# Substitutions in a minibinder against ferrous iron transport protein A

Target, ferrous iron transport protein A from Chloroflexota: MMTGQTTLDQLQPGVKARVISLANTGTERRRFMDLGILPGARIEVELQNPLGDPTAYRIRGAVIALRREQANQIAITMEEETERQ

Starting minibinder, 93 residues: GKKRKLKNLKPKNGKPFSFKFQALAAILEILDLEIDEDEVDPNDPEDVVKAVVNIMIENGYISESSDIEKLKKLLLKQYGKVLVDIIKELFNQ

Structure prediction before any mutation:
């Protein structure tokens, strides 16, 4: 069953997601797009800070760290749970 | 000693840093990590973890009343080697 839409800051380690859209604007939106944060791109948590913020994400072989207020502007859909070996 | 800010670490000769290295370095950069070379032994994971936690406290990301020992143990166990690698690279650039 496909999951509904949420935001990137809700993504947990071990769960794969795809970017739906970006709600941010201006220079920050362009930077995110240049880094590969585009509709359809796979994204996952690379390292979750034990303090909860910021979190590092991996997208297309790049790693970026985002604070919660940045990540909550990126809409995602979670794929079915992936069983990593 | 010199204080070093974690910024602009670049791999040499086209060998990329591991994803875990990149992720942790990116997080530490956002947390405004600044390390005094004379106060931290980059070859000692416990010393490195202590320095990182102290800076988090100084910058207000955690309070002294938080479960600091649990955080230190987690960082040491899961990230101690990578943190050492990051701090060594910082001191060599």
């Amino acid at each position: 069953m496909m999951t509904g839409q949420t935001t990137l800051d809700q993504l947990q380690p071990g769960v794969k997601a795809r970017v739906i859209s970006l709600a941010n604007t201006g220079t920050e939106r362009r930077r995110f797009m240049d880094l590969g944060i585009l509709p359809g791109a796979r994204i996952e948590v690379e390292l979750q800070n034990p303090l909860g913020d910021p979190t590092a994400y991996r997208i297309r072989g790049a790693v970026i760290a985002l604070r919660r207020e940045q990540a909550n502007q990126i809409a995602i859909t979670m794929e079915e749970e992936t069983e990593r070996q | 000693g010199k204080k070093r800010k974690l910024k602009n670490l670049k791999p040499k000769n086209g060998k990329p840093f591991s994803f875990k290295f990149q992720a942790l370095a990116a997080i530490l950069e956002i947390l405004d990590l600044e390390i005094d070379e004379d106060e931290v032994d980059p070859n000692d994971p416990e010393d490195v973890v202590k320095a990182v936690v102290n800076i988090m406290i100084e910058n207000g990301y955690i309070s002294e009343s938080s479960d600091i020992e649990k955080l230190k143990k987690l960082l040491l166990k899961q990230y101690g080697k990578v943190l050492v690698d990051i701090i060594k690279e910082l001191f060599n650039q």

The site comprised a set of target strands and their adjoining loops. Binder helix 1 lay across the target's strand residues Glu46, Leu47, Ala56, Arg58, Val63 and Ala65 and reached its loop residues Pro54 and Arg67. Helices 2 and 3, with the loop between them, gathered around target Pro50 and Leu51.

All structures and effects described here were computed, and none was measured experimentally. Each step altered the binder and was compared with the baseline, the best design up to that point.

## 1. Phe19 to Arg

Changing Phe19 to Arg was predicted to leave binding about the same. In helix 1, the phenylalanine had rested against target Glu46, Arg58, Gly61 and Val63. Arginine formed a salt bridge with target Glu46 but lay against the similarly charged Arg58, so repulsion and lost packing may have offset the attraction. Phe19 was retained.

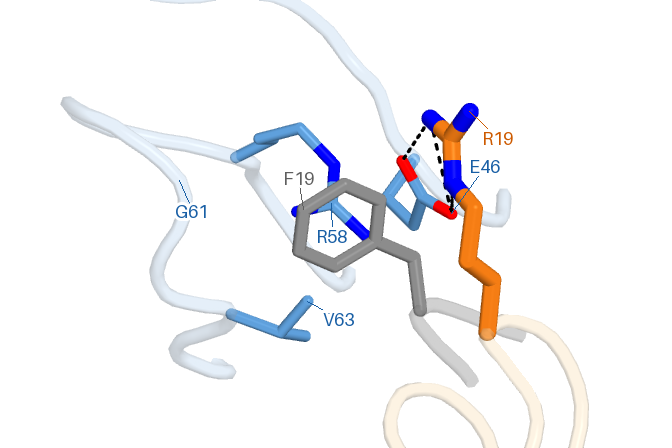
Phe19 to Arg, with the old side chain in gray, the new one in orange, and target Glu46, Arg58, Gly61 and Val63 in blue. Throughout, dashed lines are the polar contacts of just the one model drawn; only those that persist from model to model count as bonds in the text.

## 2. Ala23 to Leu

Ala23 to Leu was predicted to diminish binding and was not kept. The alanine methyl group, on helix 1, had fitted against target Glu46 and Leu47. The variant could not be placed reliably on the target, so crowding by the larger side chain was only a plausible explanation.

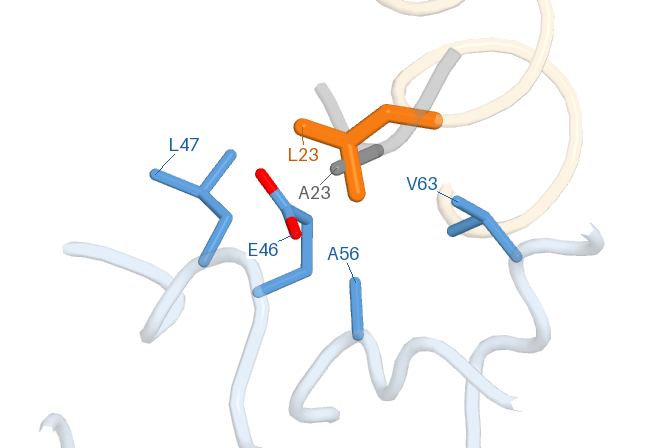
Ala23 to Leu beside target Glu46, Leu47, Ala56 and Val63.

## 3. Leu71 to Pro

With Leu71 changed to Pro, predicted binding diminished, and the baseline stood. Leu71 had touched target Leu51 from helix 3. No dependable bound arrangement emerged for the variant, but proline lacks a backbone amide hydrogen and may have disturbed the helix while also removing a hydrophobic contact.

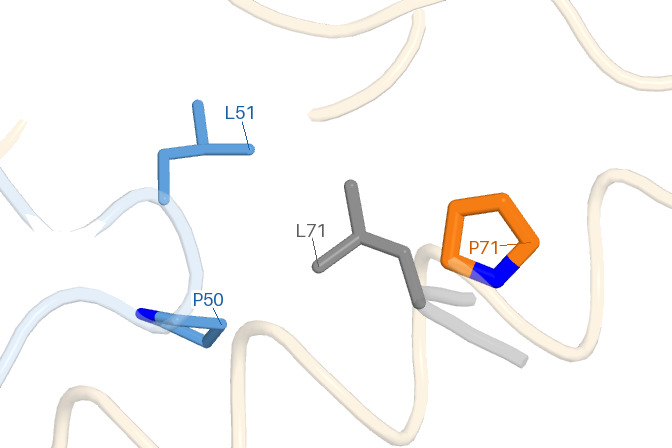
Leu71 to Pro, overlaid on the earlier design's pose, with target Pro50 and Leu51.

## 4. Ile27 to Trp

The substitution of Ile27 to Trp was predicted to diminish binding and was dropped. Isoleucine had nestled against target Asn49, Pro54 and Ala56 from helix 1. An indole ring may have been too large for that space, although the variant's position on the target remained uncertain.

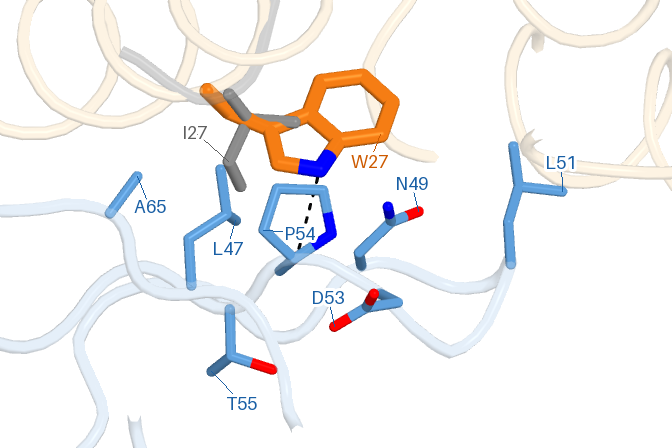
Ile27 to Trp among target residues including Leu47, Asn49, Pro54 and Ala65.

## 5. Ile30 to Val

Ile30 to Val was predicted to boost binding, and the variant became the baseline. Both helix 1 residues contacted target Pro54, Ala65 and Arg67 and made a backbone hydrogen bond to that arginine. Binder Ala26 newly reached target Ala65, suggesting that the shorter side chain let the helix settle closer to the strand.

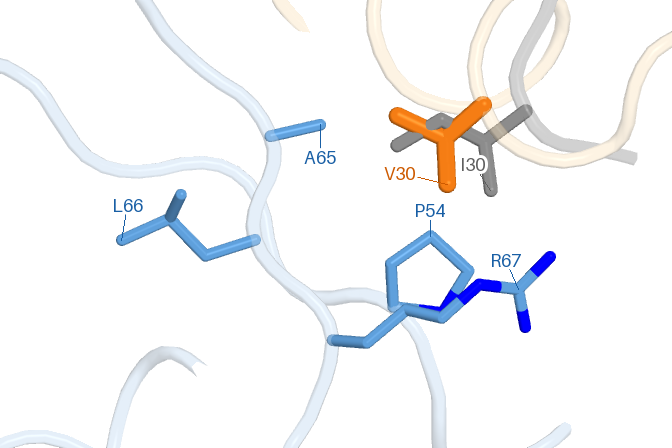
Ile30 to Val with target Pro54, Ala65, Leu66 and Arg67.

## 6. Met56 to Tyr

Changing Met56 to Tyr was predicted to boost binding greatly. From helix 2, methionine had touched only target Leu51, whereas tyrosine also covered target Asn49. Hydrogen bonds appeared from binder Asn59 to target Arg67 and from binder Tyr61 to target Asp53, and binder Leu24 met target Leu47, although binder Phe19 and Ile27 lost some packing. The broad, rigid ring may have seated this region better against the target loop. Tyr56 was carried forward.

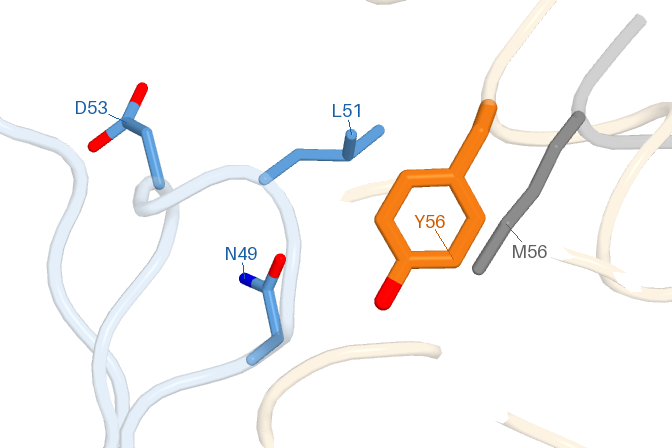
Met56 to Tyr beside target Asn49, Leu51 and Asp53.

## 7. Phe19 to Ser and Leu31 to Tyr

Together, Phe19 to Ser and Leu31 to Tyr were predicted to diminish binding. Serine traded the aromatic packing for a hydrogen bond to target Glu46. Tyr31, farther along helix 1, kept the contact with target Pro54 and hydrogen-bonded to target Asn49 and the Asp53 backbone, but the bonds that binder Asn59 and Tyr61 had gained in step 6 disappeared. Either substitution could have been responsible, and neither was kept.

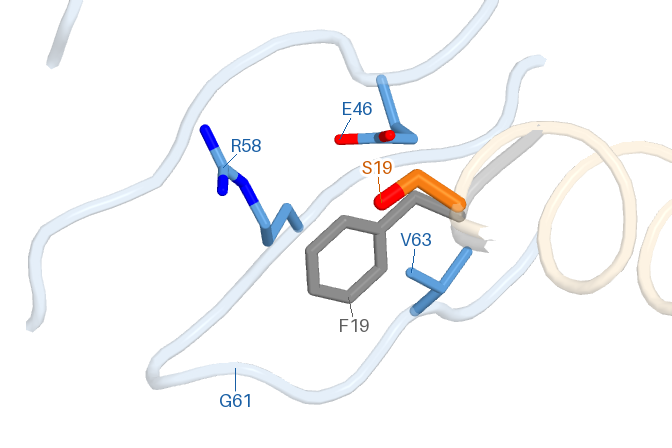
Phe19 to Ser with target Glu46, Arg58, Gly61 and Val63.

## 8. Leu33 to Phe

Predicted binding was essentially unchanged by Leu33 to Phe. Neither side chain at this loop position made lasting contact with the target, which probably explained the indifference. The baseline kept leucine.

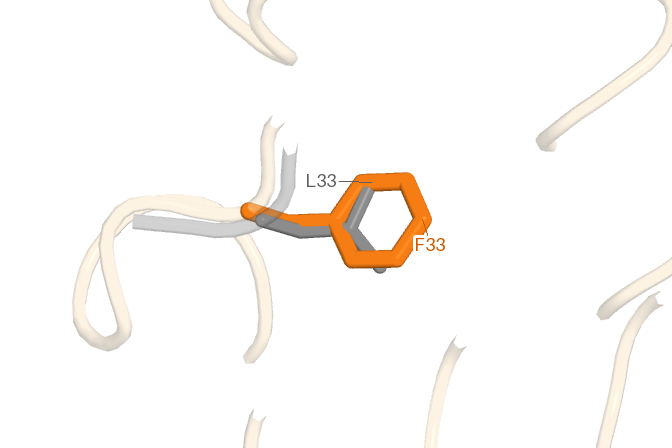
Leu33 to Phe, with no target residue near enough to be drawn.

## 9. Phe19 to Arg and Val30 to Glu

Combining Phe19 to Arg with Val30 to Glu was predicted to boost binding, and both entered the baseline. Arg19 again paired with target Glu46, close to target Arg58. Glu30 preserved the contacts of valine and added a salt bridge to target Arg67, while binder Ala26 shifted from target Ala65 to Ile64. Complementary charges along helix 1 may have helped. Arg19 alone had been neutral on an earlier baseline, but Glu30 was never tried alone, so the gain belonged to the pair.

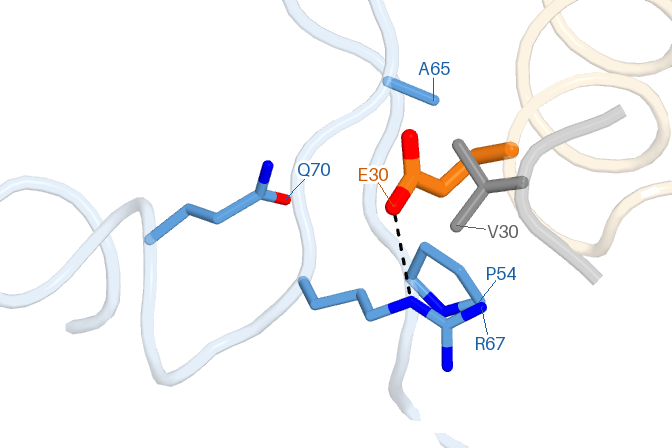
Val30 to Glu with target Pro54, Ala65, Arg67 and Gln70.

## 10. Leu71 to Trp

Leu71 to Trp made little difference to predicted binding and was not adopted. Both residues lay against target Pro50 and Leu51. This helix 3 position apparently had room for a large hydrophobic side chain, but the extra bulk found no new partner.

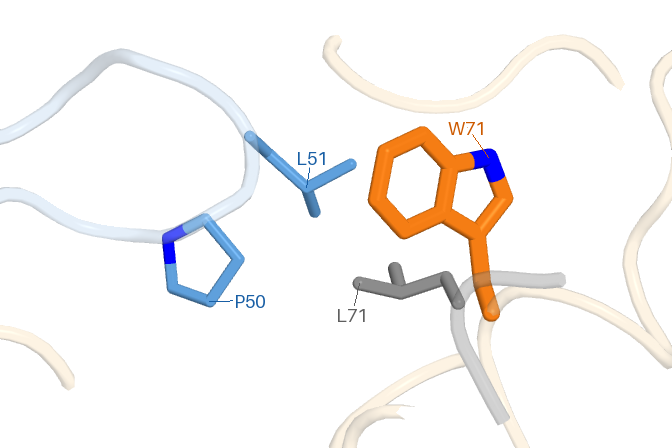
Leu71 to Trp beside target Pro50 and Leu51.

## 11. Glu30 to Val and Leu31 to Val

Binding was predicted to hold steady after Glu30 to Val and Leu31 to Val, so the baseline remained. The salt bridge to target Arg67 was lost, and Val31 only grazed target Pro54. Meanwhile, binder Tyr56 gained hydrogen bonds to target Asn49 and the Asp53 backbone. These may have compensated, and the salt bridge appeared dispensable in this combination.

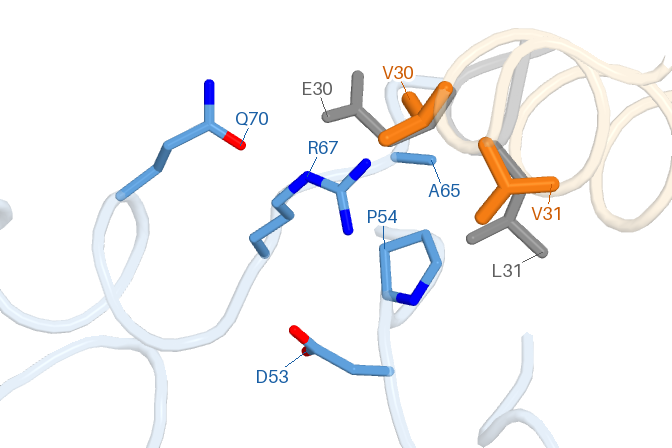
Glu30 to Val and Leu31 to Val with target Asp53, Pro54, Ala65, Arg67 and Gln70.

## 12. Tyr56 to Ser

Tyr56 to Ser was predicted to diminish binding sharply. The ring had covered target Asn49 and Leu51, whereas serine scarcely reached the latter. Hydrogen bonds from binder Asn59 to target Arg67 and from binder Tyr61 to target Asp53 also vanished. As in step 6, the ring seemed to support its neighbors, a role that a small hydroxyl side chain could not fill. Tyr56 stayed.

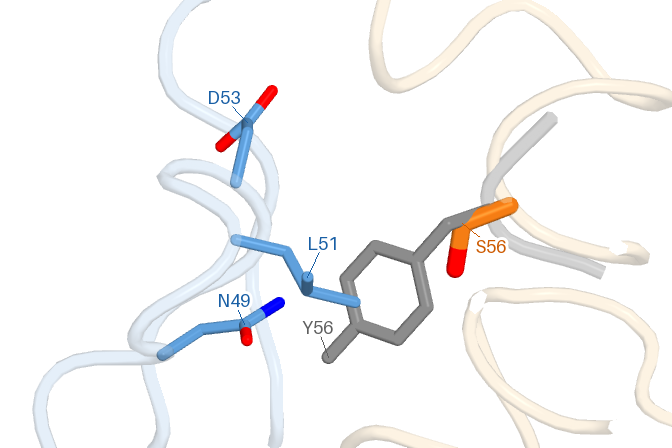
Tyr56 to Ser near target Asn49, Leu51 and Asp53.

## 13. Tyr61 to Trp

Changing Tyr61 to Trp greatly diminished predicted binding, and the variant was set aside. From the loop after helix 2, tyrosine had hydrogen-bonded to target Asp53 and Arg67 and leaned on target Asp53 and Pro54. Tryptophan merely rested against target Arg67. The loss probably reflected the missing phenolic hydroxyl, which can both donate and accept hydrogen bonds.

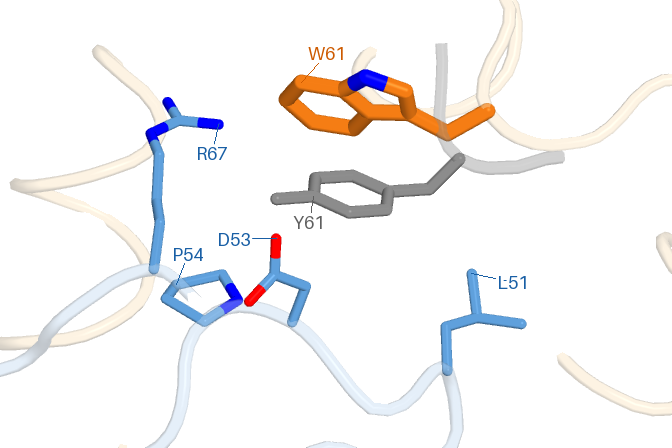
Tyr61 to Trp with target Leu51, Asp53, Pro54 and Arg67.

## 14. Leu31 to Phe

Leu31 to Phe was predicted to diminish binding severely and was not retained. Both side chains touched target Pro54, but binder Asn59 lost its hydrogen bond to target Arg67, as did binder Tyr61 to target Asp53. The same bonds had disappeared in the Tyr31 variant of step 7, suggesting that an aromatic ring here displaced the neighboring polar network.

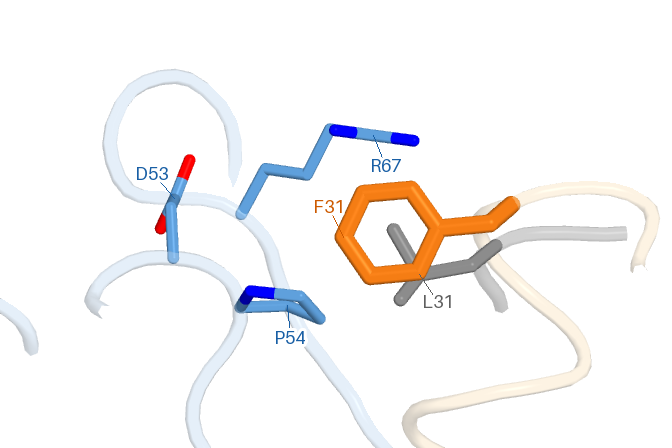
Leu31 to Phe beside target Asp53, Pro54 and Arg67.

## 15. Tyr61 to His

For Tyr61 to His, the prediction was diminished binding, so tyrosine remained. Histidine only brushed target Arg67 and seemed too short to link it with target Asp53 as tyrosine had. The contacts did not explain why this cost less than tryptophan.

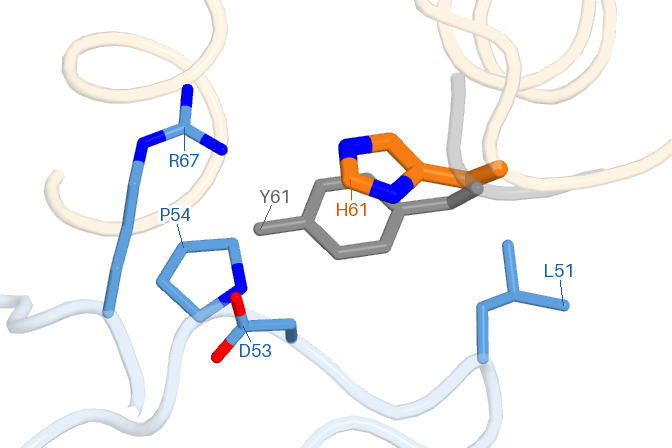
Tyr61 to His with target Leu51, Asp53, Pro54 and Arg67.

## 16. Ala23 to Val and Ile62 to Tyr

The pairing of Ala23 to Val and Ile62 to Tyr was predicted to diminish binding greatly and was discarded. Alanine had by now touched only target Leu47. Valine also reached target Glu46 and Ala56, while binder Leu24 and Ile27 lost their strand contacts. In the binder loop, Tyr62 exchanged hydrophobic packing on target Leu51 for a hydrogen bond to its backbone. Crowding under helix 1, poorer cover of that leucine, or both could have contributed.

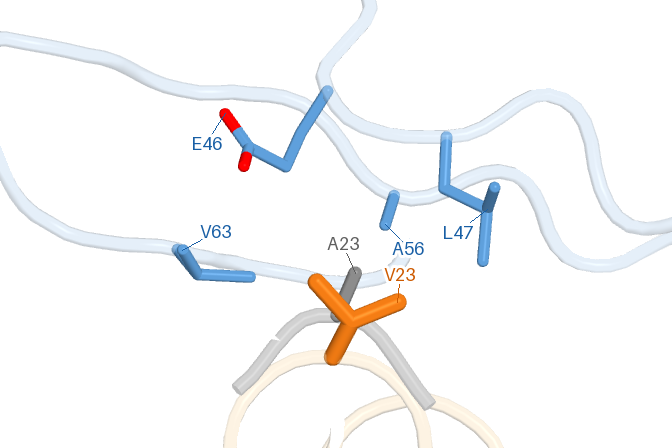
Ala23 to Val with target Glu46, Leu47, Ala56 and Val63.

## 17. Arg19 to Asn and Ala23 to Leu

Arg19 to Asn with Ala23 to Leu strongly diminished predicted binding, and neither was kept. Asparagine replaced the salt bridge with hydrogen bonds to target Glu46 and Arg58. Leucine spread over target Glu46, Leu47, Ala56 and Val63, but binder Gln22 and Ala26 parted from target Val63 and Ile64. Since Leu23 alone had been unfavorable in step 2, it may have propped the helix off the strands. The effect of Asn19 was not isolated.

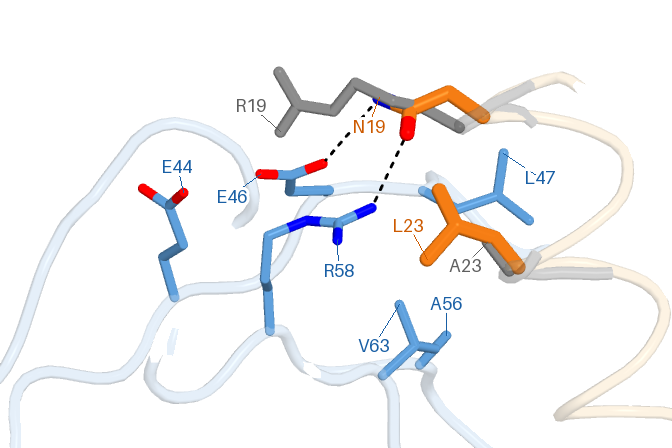
Ala23 to Leu and Arg19 to Asn with target Glu44, Glu46, Leu47, Ala56, Arg58 and Val63.

## The resulting design and the target's preferences

The best design came from step 9. It carried Phe19 to Arg, Ile30 to Glu and Met56 to Tyr, had a confidently modelled interface, and was predicted to bind far better than the start.

Final sequence: GKKRKLKNLKPKNGKPFSRKFQALAAILEELDLEIDEDEVDPNDPEDVVKAVVNIYIENGYISESSDIEKLKKLLLKQYGKVLVDIIKELFNQ

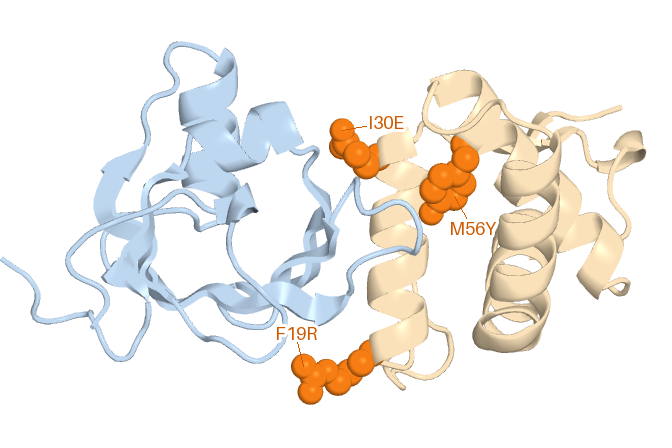
The final complex, with the target in pale blue, the binder in pale orange and side chains that differ from the start as orange spheres.

The predictions favored tyrosines at binder positions 56 and 61, the first covering target Asn49 and Leu51 and the second linking target Asp53 and Arg67. Along helix 1 they favored a close fit, with alanine at 23, isoleucine at 27 and an aliphatic residue at 31. Binder Arg19 and Glu30 together suited target Glu46 and Arg67, although valines at both 30 and 31 served about as well. Around target Pro50 and Leu51, the favored design kept hydrophobic side chains, with isoleucine at 62 and leucine at 71, where tryptophan was also tolerated.

The predictions disfavored extra bulk at binder positions 23 and 27, an aromatic ring at 31, serine at 56, tryptophan or histidine at 61, and proline at 71. Variants that gained contacts at the substituted residue often fared worse when neighboring residues lost theirs.